# Fitting an antibody Fv to a polyhydroxyalkanoic acid system protein

Our target is a polyhydroxyalkanoic acid system family protein from Sphingomonadales, possibly just one domain of it: MEITVPHDLGRAEAKRQLEAGLPKLEQHIPGGGSLTSNFVSDDMLQLEINAMGQRIPVAIRIEDDRLDAEVSVPVFLKMMRGQIADFVKVSAEKMLQKP

Our starting antibody Fv is: VH: EVKLVESGGGLVQPGGSLTLSCATSGFTFSDYYMYWVRQTPEKRLEWVAYINDDGSGAYYSDAVKGRFTISRDNAKNTLFLQMSRLKSEDTAVYYCARLSETFLEYWGQGTSVTVSS VL: DVVMTQTPLSLPVSLGDQASISCRSSQSDFLLRIGSILHWYLQKPGQSPKLLIYKVSNRASGVPDRFSGSGSGTDFTLKISRVEAEDLGVYFCSQLNIFYGFTFGGGTKLEIK

The predicted pose of the binder on its target:
């Protein structure tokens, strides 16, 4: 499942805002779930969302004018695919908001 | 006609074990996620556990995690709930229910579990 | 730890009255409310719960058009335009959330005065 989040920050600033925002997002996840993150490179972010007992890997490529996210939804959560997509998209948009 | 019939409830002492069954008919059981939901003596509804369509994954509420096991036999169209280390707060009517999208479309009639010394 | 709060807990009515039941989610964080979809169930005396309204406003099969649901965000309402005897029982709201699972409201008992 693929999600594109446009931005006008440039690659470096987008990465910086994601680095600042991800710890806050992790704290918002209720005790029945979690989120962890790892920057694999300057332009690749790996997330793992844990929800309803399942791992949901998310790979985010950081471009100058967008984020390209690929979400691997397990078969167990196939009925929740839309809710997962909305969470990823809106969370990314919120982290990239200018002050 | 979709039918869900729970059985196996009864009176049990604290620390005891009990296995509930839900016999299903009138739909292709192996296509659906299934839930156990309980209703307390105070009439509150609480989800207990759910299992995916092929039985490869299960998830539990915090109240029962580590004590209860949900399983299914798709050849026999039957859902199970194995309950162990039962507590007084597990006293409830237990329903099996069929998930459609994000709502529980069909519910059984329930089976009563009482945990009392 | 999301709580669904229903008001009133008891709603005495005369037959033919309009009835209104509220359901409020304690989840105020917009991010954690995304994808939460509210449903209503009716439990008639001596019966198991049955689906009444799904996805806020859609009537389940066989549900009369005197039932309507509305709302968004954290606040949802079920209305019955003219209460009939077969409408008596306990009404529950419910939602499914990707992080917390199912949450049910505490119930509203619709009863004759």
């Amino acid at each position: 499942m693929e999600i594109t989040v446009p931005h006008d920050l440039g690659r470096a600033e987008a990465k910086r805002q994601l680095e600042a925002g991800l710890p806050k997002l992790e704290q918002h996840i209720p005790g029945g779930g979690s989120l962890t993150s790892n920057f694999v490179s300057d332009d690749m972010l790996q997330l793992e969302i844990n929800a309803m007992g399942q791992r949901i890997p998310v790979a985010i490529r950081i471009e100058d004018d967008r984020l390209d996210a690929e979400v691997s939804v397990p078969v167990f959560l196939k009925m929740m695919r839309g809710q997962i997509a909305d969470f990823v998209k809106v969370s990314a948009e919120k982290m990239l908001q200018k002050p | 006609e979709v039918k869900l019939v729970e059985s196996g409830g009864g009176l049990v002492q604290p620390g005891g074990s009990l296995t509930l069954s839900c016999a299903t008919s009138g739909f292709t059981f192996s296509d659906y996620y299934m839930y156990w939901v309980r209703q307390t003596p105070e009439k509150r509804l609480e989800w207990v556990a759910y299992i995916n369509d092929d039985g490869s994954g299960a998830y539990y509420s915090d109240a029962v995690k580590g004590r209860f096991t949900i399983s299914r036999d798709n050849a026999k169209n039957t859902l199970f709930l194995q309950m162990s280390r039962l507590k007084s707060e597990d006293t409830a009517v237990y329903y099996c229910a069929r998930l459609s999208e994000t709502f529980l479309e069909y519910w059984g009639q329930g089976t009563s579990v009482t945990v009392s010394s | 730890d999301v709580v669904m709060t229903q008001t009133p807990l008891s709603l005495p009515v005369s037959l033919g009255d309009q009835a209104s039941i509220s359901c409020r989610s304690s989840q105020s964080d917009f991010l954690l409310r995304i994808g939460s979809i509210l449903h209503w169930y009716l439990q008639k005396p001596g019966q198991s719960p049955k689906l009444l309204i799904y996805k806020v406003s859609n009537r389940a099969s066989g549900v009369p058009d005197r039932f309507s649901g509305s709302g968004s965000g954290t606040d949802f309402t079920l209305k019955i335009s003219r209460v009939e005897a077969e409408d008596l029982g306990v009404y529950f709201c419910s939602q499914l959330n990707i992080f917390y699972g199912f949450t049910f409201g505490g119930g509203t008992k619709l009863e004759i005065k």

Let's look at the site. Target helices supply M79, M80, Q83, I84, F87 and V90, and loops add P30, M52 and F76, making a largely hydrophobic surface. At the start, VH sits around M52, F76 and M79, while VL covers P30 and the stretch from M80 to K94.

Every structure and binding effect here is a computational prediction, with nothing measured. Numbering runs sequentially along each chain. Binder residues carry VH or VL, and all others are the target's. Each round edits the best design so far, our working design.

## Round 1: VL I37R

Against the starting design, VL I37R is predicted to leave us a far poorer binder. This CDR-L1 isoleucine only grazes Q83, and with arginine the complex cannot be placed reliably. A long, charged side chain may be hard to accommodate near M80. We keep isoleucine.

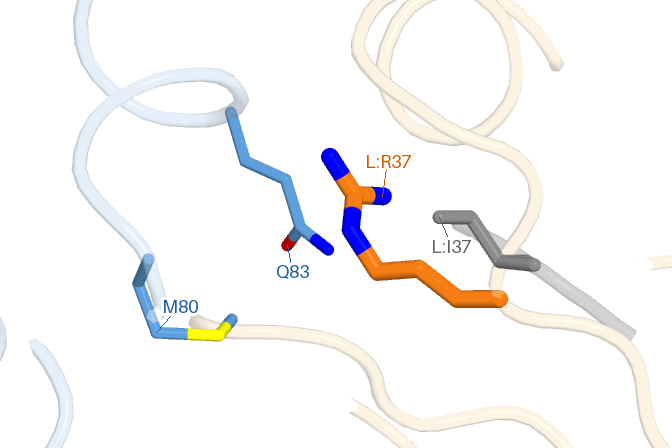
VL I37R laid onto the earlier pose near M80 and Q83, with the old side chain gray, the new one orange and target residues blue. The close-ups each come from a single predicted structure, whose polar contacts are dashed; the text follows the consensus of the predictions, so the two can differ.

## Round 2: VH Y33I/L99Y/E101D

If we introduce VH Y33I/L99Y/E101D, predicted binding improves. In CDR-H1, VH I33 still packs against F76, but gives up the tyrosine's M79 contact and backbone hydrogen bonds to V75 and F76. In CDR-H3, VH Y99 trades leucine's M79 contact for packing on F76 and a hydrogen bond to its backbone. Where glutamate only brushed M79, VH D101 lies against L77, K78 and M79 and hydrogen-bonds to the backbone of the latter two.

These gains may outweigh the losses, which include the salt bridge from VH D53 to K78, but we cannot yet divide the credit. All three edits enter the working design.

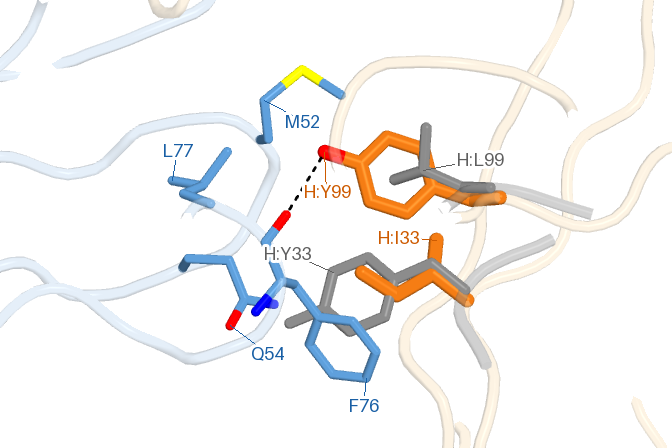
VH Y33I/L99Y near M52, F76 and L77, with the old binder laid onto the new pose.

## Round 3: VH D101W with VL L32Y/F99T

Following VH D101W and VL L32Y/F99T, the complex shows severely impaired predicted binding. No dependable pose emerges. Tryptophan removes the carboxylate that bonded to the target backbone, tyrosine adds bulk at H28 and P30, and threonine replaces a ring that packed against I29, P30, G33, I49 and F87. Any of these could be responsible, and we keep none.

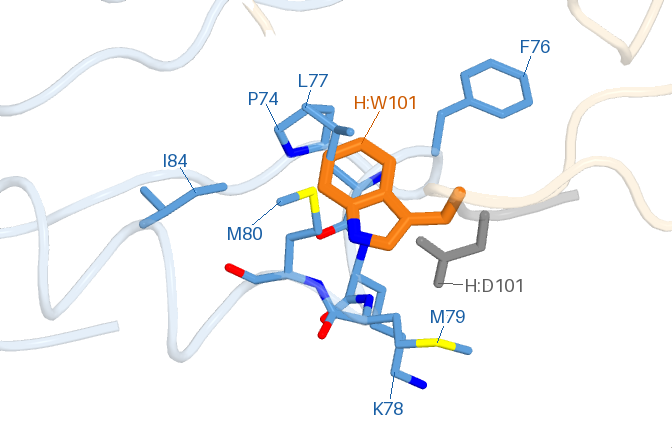
VH D101W laid onto the earlier pose near L77, K78 and M79.

## Round 4: VL G101Y

Carrying VL G101Y, the binder is expected to hold the target far more weakly than the working design does. This CDR-L3 glycine just skims M52, and the tyrosine variant has no trustworthy pose. Perhaps the ring lacks room, or the loop needs glycine's flexibility. Glycine stays.

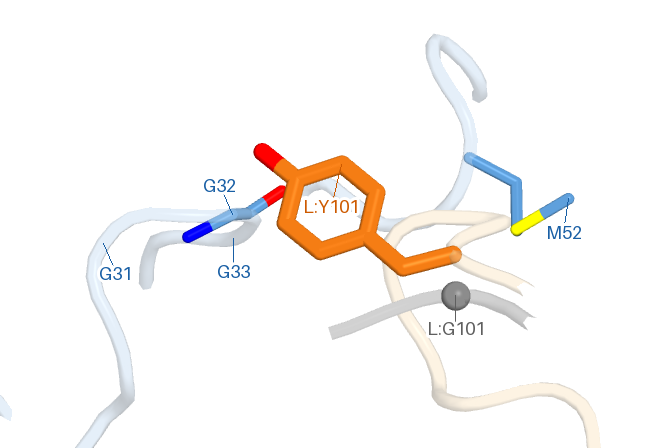
VL G101Y laid onto the earlier pose near G31, G32, G33 and M52.

## Round 5: VL G35L

Against the working design, VL G35L is predicted to give a better binder. This CDR-L1 glycine hardly reaches M80 and Q83, whereas leucine packs against I84 and F87, plausibly covering hydrophobic helix surface that glycine cannot. Nearby, VL I34 picks up Q83, and VL F99 exchanges F87 for A51. We carry the leucine forward.

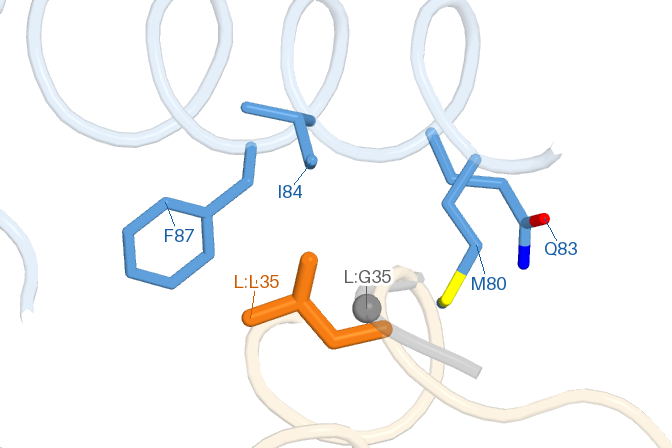
VL G35L beside M80, Q83, I84 and F87.

## Round 6: VH D101M

If we introduce VH D101M, predicted binding stays about the same. In this comparison the aspartate is modelled simply packing on M79, without its earlier hydrogen bonds, and methionine touches both K78 and M79. So a negative charge seems dispensable here. We stay with aspartate.

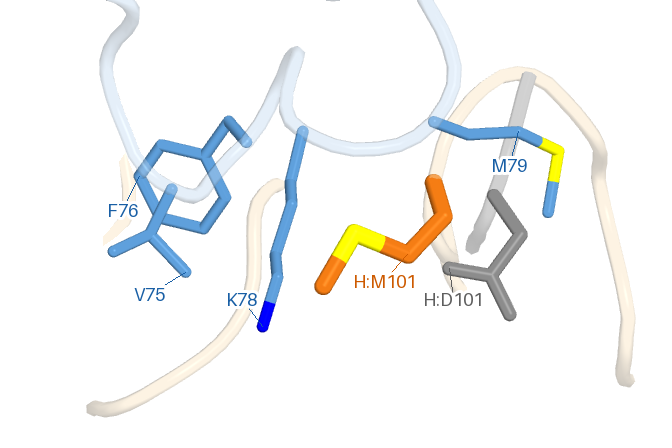
VH D101M beside F76, K78 and M79.

## Round 7: VH Y50L

Following VH Y50L, the modelled complex shows weaker binding. The CDR-H2 tyrosine rests on M52, but leucine meets F76 instead, and the pose shifts. VL F30 and VL L31 gain K94, while contacts with G53, M80 and H28 are lost elsewhere. The ring on M52 may help set the Fv's orientation, and we retain it.

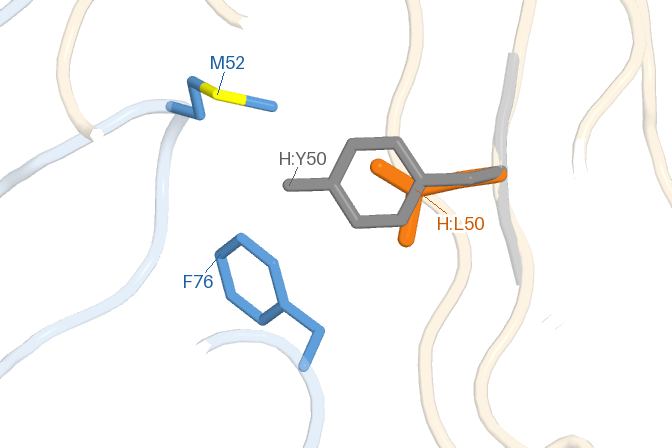
VH Y50L near M52 and F76, with the old binder laid onto the new pose.

## Round 8: VL L35D

Carrying VL L35D, the binder forms a far weaker predicted interaction than the working design. Leucine's packing on I84 and F87 disappears, and aspartate finds no lasting partner. The pose moves, and VL D29 loses its hydrogen bond to H28. A carboxylate is costly to strip of water, so together with round 5 this suggests the spot wants a hydrophobic side chain. Leucine stays.

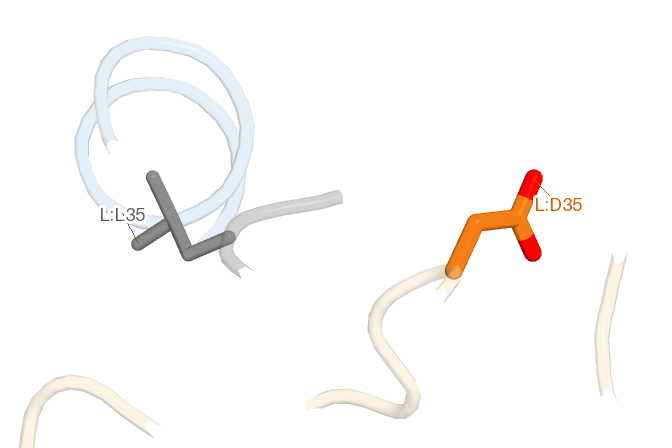
VL L35D, with the old binder laid onto the new pose and no target residue close enough to draw.

## Round 9: VH I33V/Y99I with VL I37P

Against the working design, VH I33V/Y99I with VL I37P is predicted to leave a much poorer binder. The shorter VH V33 only grazes M52 and F76, where isoleucine packed on F76. VH I99 keeps the tyrosine's contact with M52. VL P37 loses M80, and proline may also distort the loop. The pose shifts and VL L35 slips off I84. We cannot single out a cause, and all three edits are dropped.

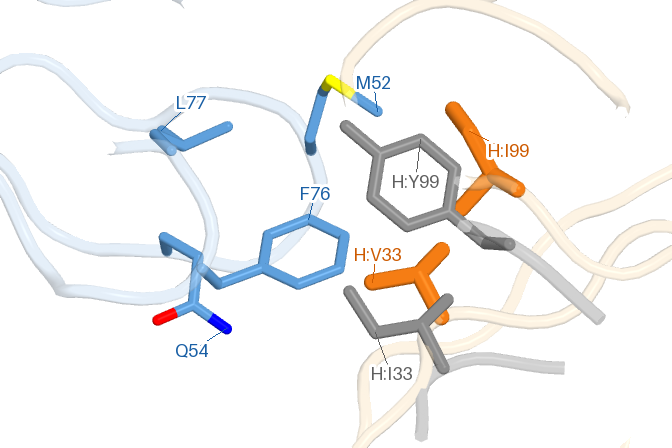
VH I33V/Y99I beside M52, F76 and L77.

## Round 10: VL L32I

If we introduce VL L32I, binding is expected to stay roughly level. Both isomers pack against H28 and P30 from CDR-L1, so the position of the branch seems to matter little. The working design keeps leucine.

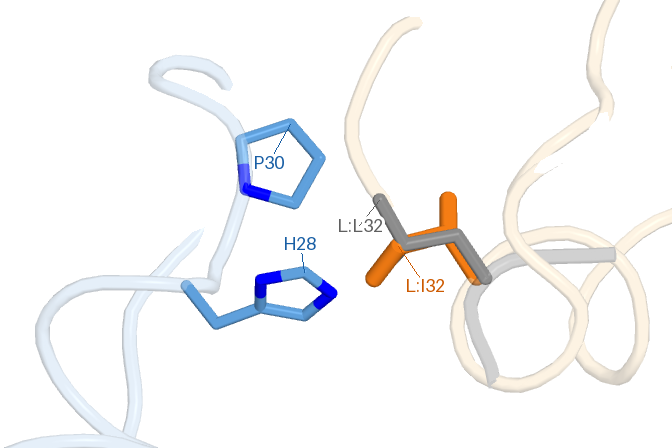
VL L32I beside H28 and P30.

## Round 11: VH D101S

Following VH D101S, the complex shows essentially unchanged predicted binding. Serine packs on M79 just as aspartate does in this comparison. That again suggests the charge is optional, though we keep aspartate.

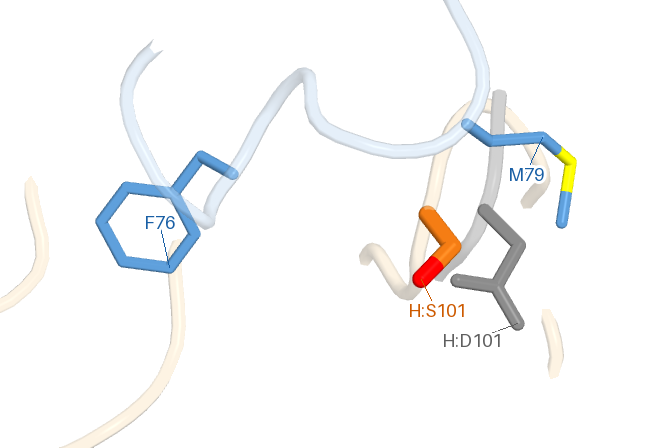
VH D101S beside F76 and M79.

## Round 12: VH D31V

Carrying VH D31V, the binder forms a stronger predicted interaction than the working design. Yet aspartate and valine alike scarcely reach F76 from CDR-H1, so the contacts do not explain the gain. Valine joins the working design.

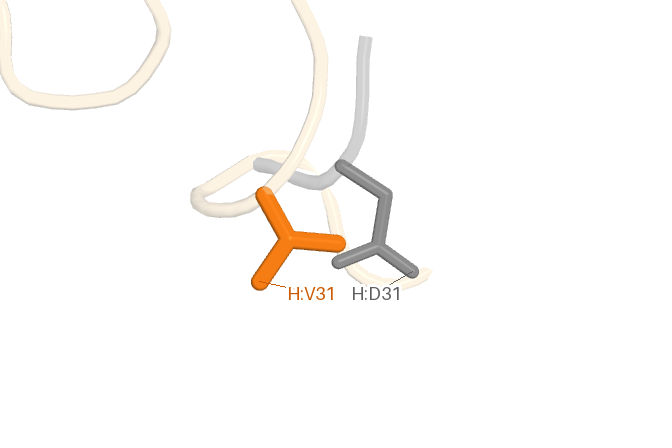
VH D31V, with no target residue close enough to draw.

## Round 13: VH Y99L/D101E with VL Y100T

Against the working design, VH Y99L/D101E with VL Y100T is predicted to give a far poorer binder. Both VH edits restore starting residues. VH L99 keeps M52 but loses the packing and hydrogen bond at F76. VH E101 keeps M79 but loses K78 and the backbone hydrogen bonds that aspartate makes in this model. VL T100 touches P30 as tyrosine did.

The lost CDR-H3 contacts are a plausible cause, although the VL edit may contribute. We adopt none of them.

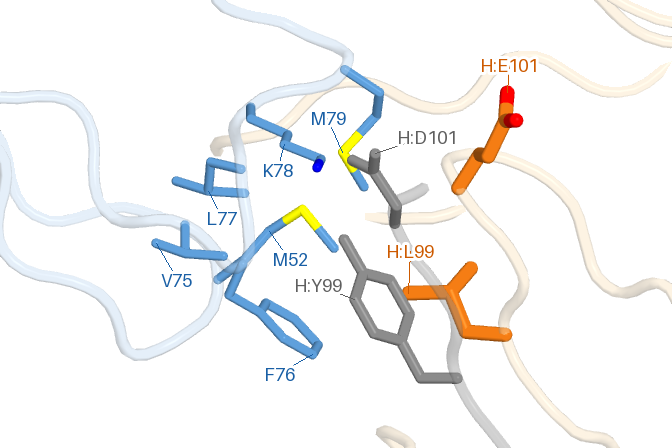
VH Y99L/D101E beside M52, F76, K78 and M79.

## Round 14: VL I98L

If we introduce VL I98L, computed binding improves. From CDR-L3, isoleucine packs against A51, M52, L77 and M80, and leucine keeps these while also reaching I56. Moving the branch outward probably fits this hydrophobic pocket better. VH D53 also gains F76, and VL I37 gains Q83. We carry this edit forward.

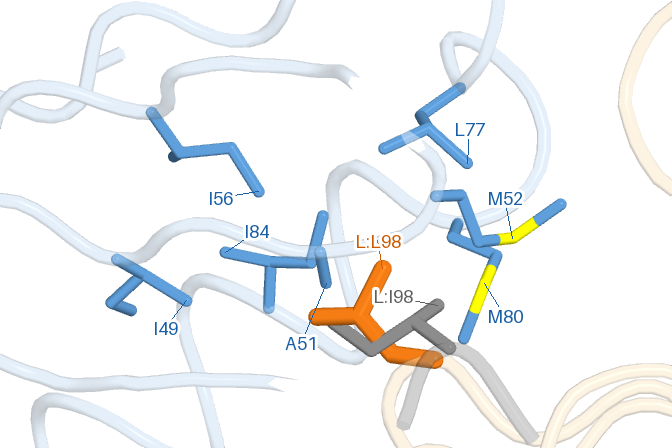
VL I98L among A51, M52, I56, L77 and M80.

## Round 15: VH D101E

Following VH D101E alone, the complex shows impaired predicted binding. Glutamate still touches M79, but the K78 contact and backbone hydrogen bonds go, and VH F103, VL I37 and VL Y54 all lose M79.

Since serine and the long methionine were both tolerated, neither lost hydrogen bonds nor length alone explains this. Perhaps the extra carbon puts a charge where it fits badly. Aspartate stays, and this reversal suggests it contributed in round 2.

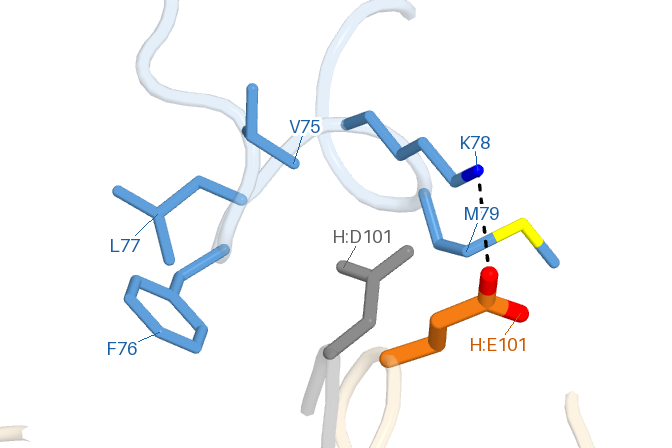
VH D101E beside L77, K78 and M79.

## Round 16: VH Y99W

Carrying VH Y99W, the binder is predicted to engage the target more weakly than the working design. Tryptophan preserves the M52 contact and the hydrogen bond to the F76 backbone, but no longer packs on F76. VH T102 gains M79 while VL I37 loses it. The larger ring may simply fit less well, so we keep tyrosine.

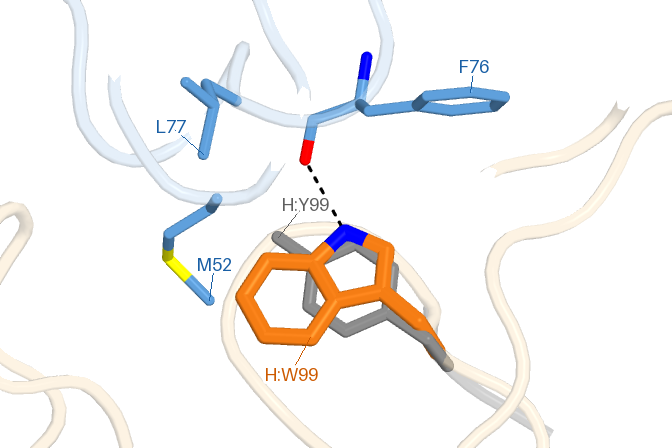
VH Y99W beside M52, F76 and L77.

## The best design

Our best design comes from round 14 and carries VH D31V/Y33I/L99Y/E101D and VL G35L/I98L. It has a confidently modelled interface and is predicted to bind far better than the start.

Its sequence is: VH: EVKLVESGGGLVQPGGSLTLSCATSGFTFSVYIMYWVRQTPEKRLEWVAYINDDGSGAYYSDAVKGRFTISRDNAKNTLFLQMSRLKSEDTAVYYCARYSDTFLEYWGQGTSVTVSS VL: DVVMTQTPLSLPVSLGDQASISCRSSQSDFLLRILSILHWYLQKPGQSPKLLIYKVSNRASGVPDRFSGSGSGTDFTLKISRVEAEDLGVYFCSQLNLFYGFTFGGGTKLEIK

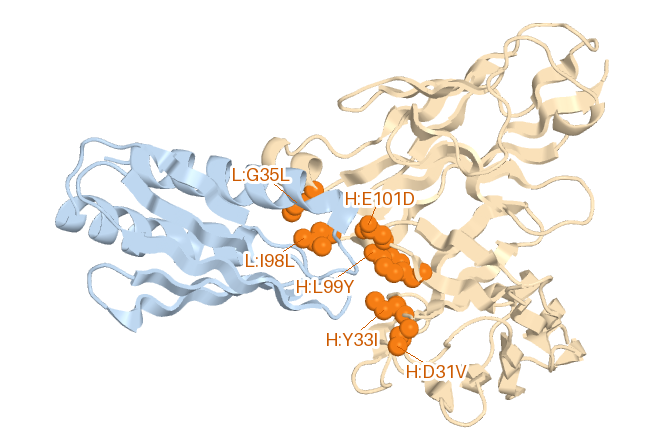
The whole final complex, with the target pale blue, the binder pale orange and side chains that differ from the start as orange spheres.

## What this target wants

The predictions favor well-fitted hydrophobic side chains on VL: leucine at VL 35 against I84 and F87, and leucine at VL 98 in the pocket of A51, M52, I56, L77 and M80. VL I37 covers M79, M80 and Q83, and VL F99 spans P30, I49 and F87, though it was never changed alone. Leucine or isoleucine serves at VL 32.

On VH, they favor tyrosine at VH 50 against M52, and tyrosine at VH 99, where it packs on M52 and F76 and bonds to the F76 backbone. VH I33 also supports F76. VH 101, beside K78 and M79, accepts aspartate, serine or methionine. Valine is preferred at VH 31, for reasons the contacts leave open.

They argue against aspartate at VL 35, arginine at VL 37, tyrosine in place of VL G101, leucine at VH 50, tryptophan at VH 99 and glutamate at VH 101. Overall, the models favor close nonpolar packing, with polar groups placed where they can meet the target's backbone.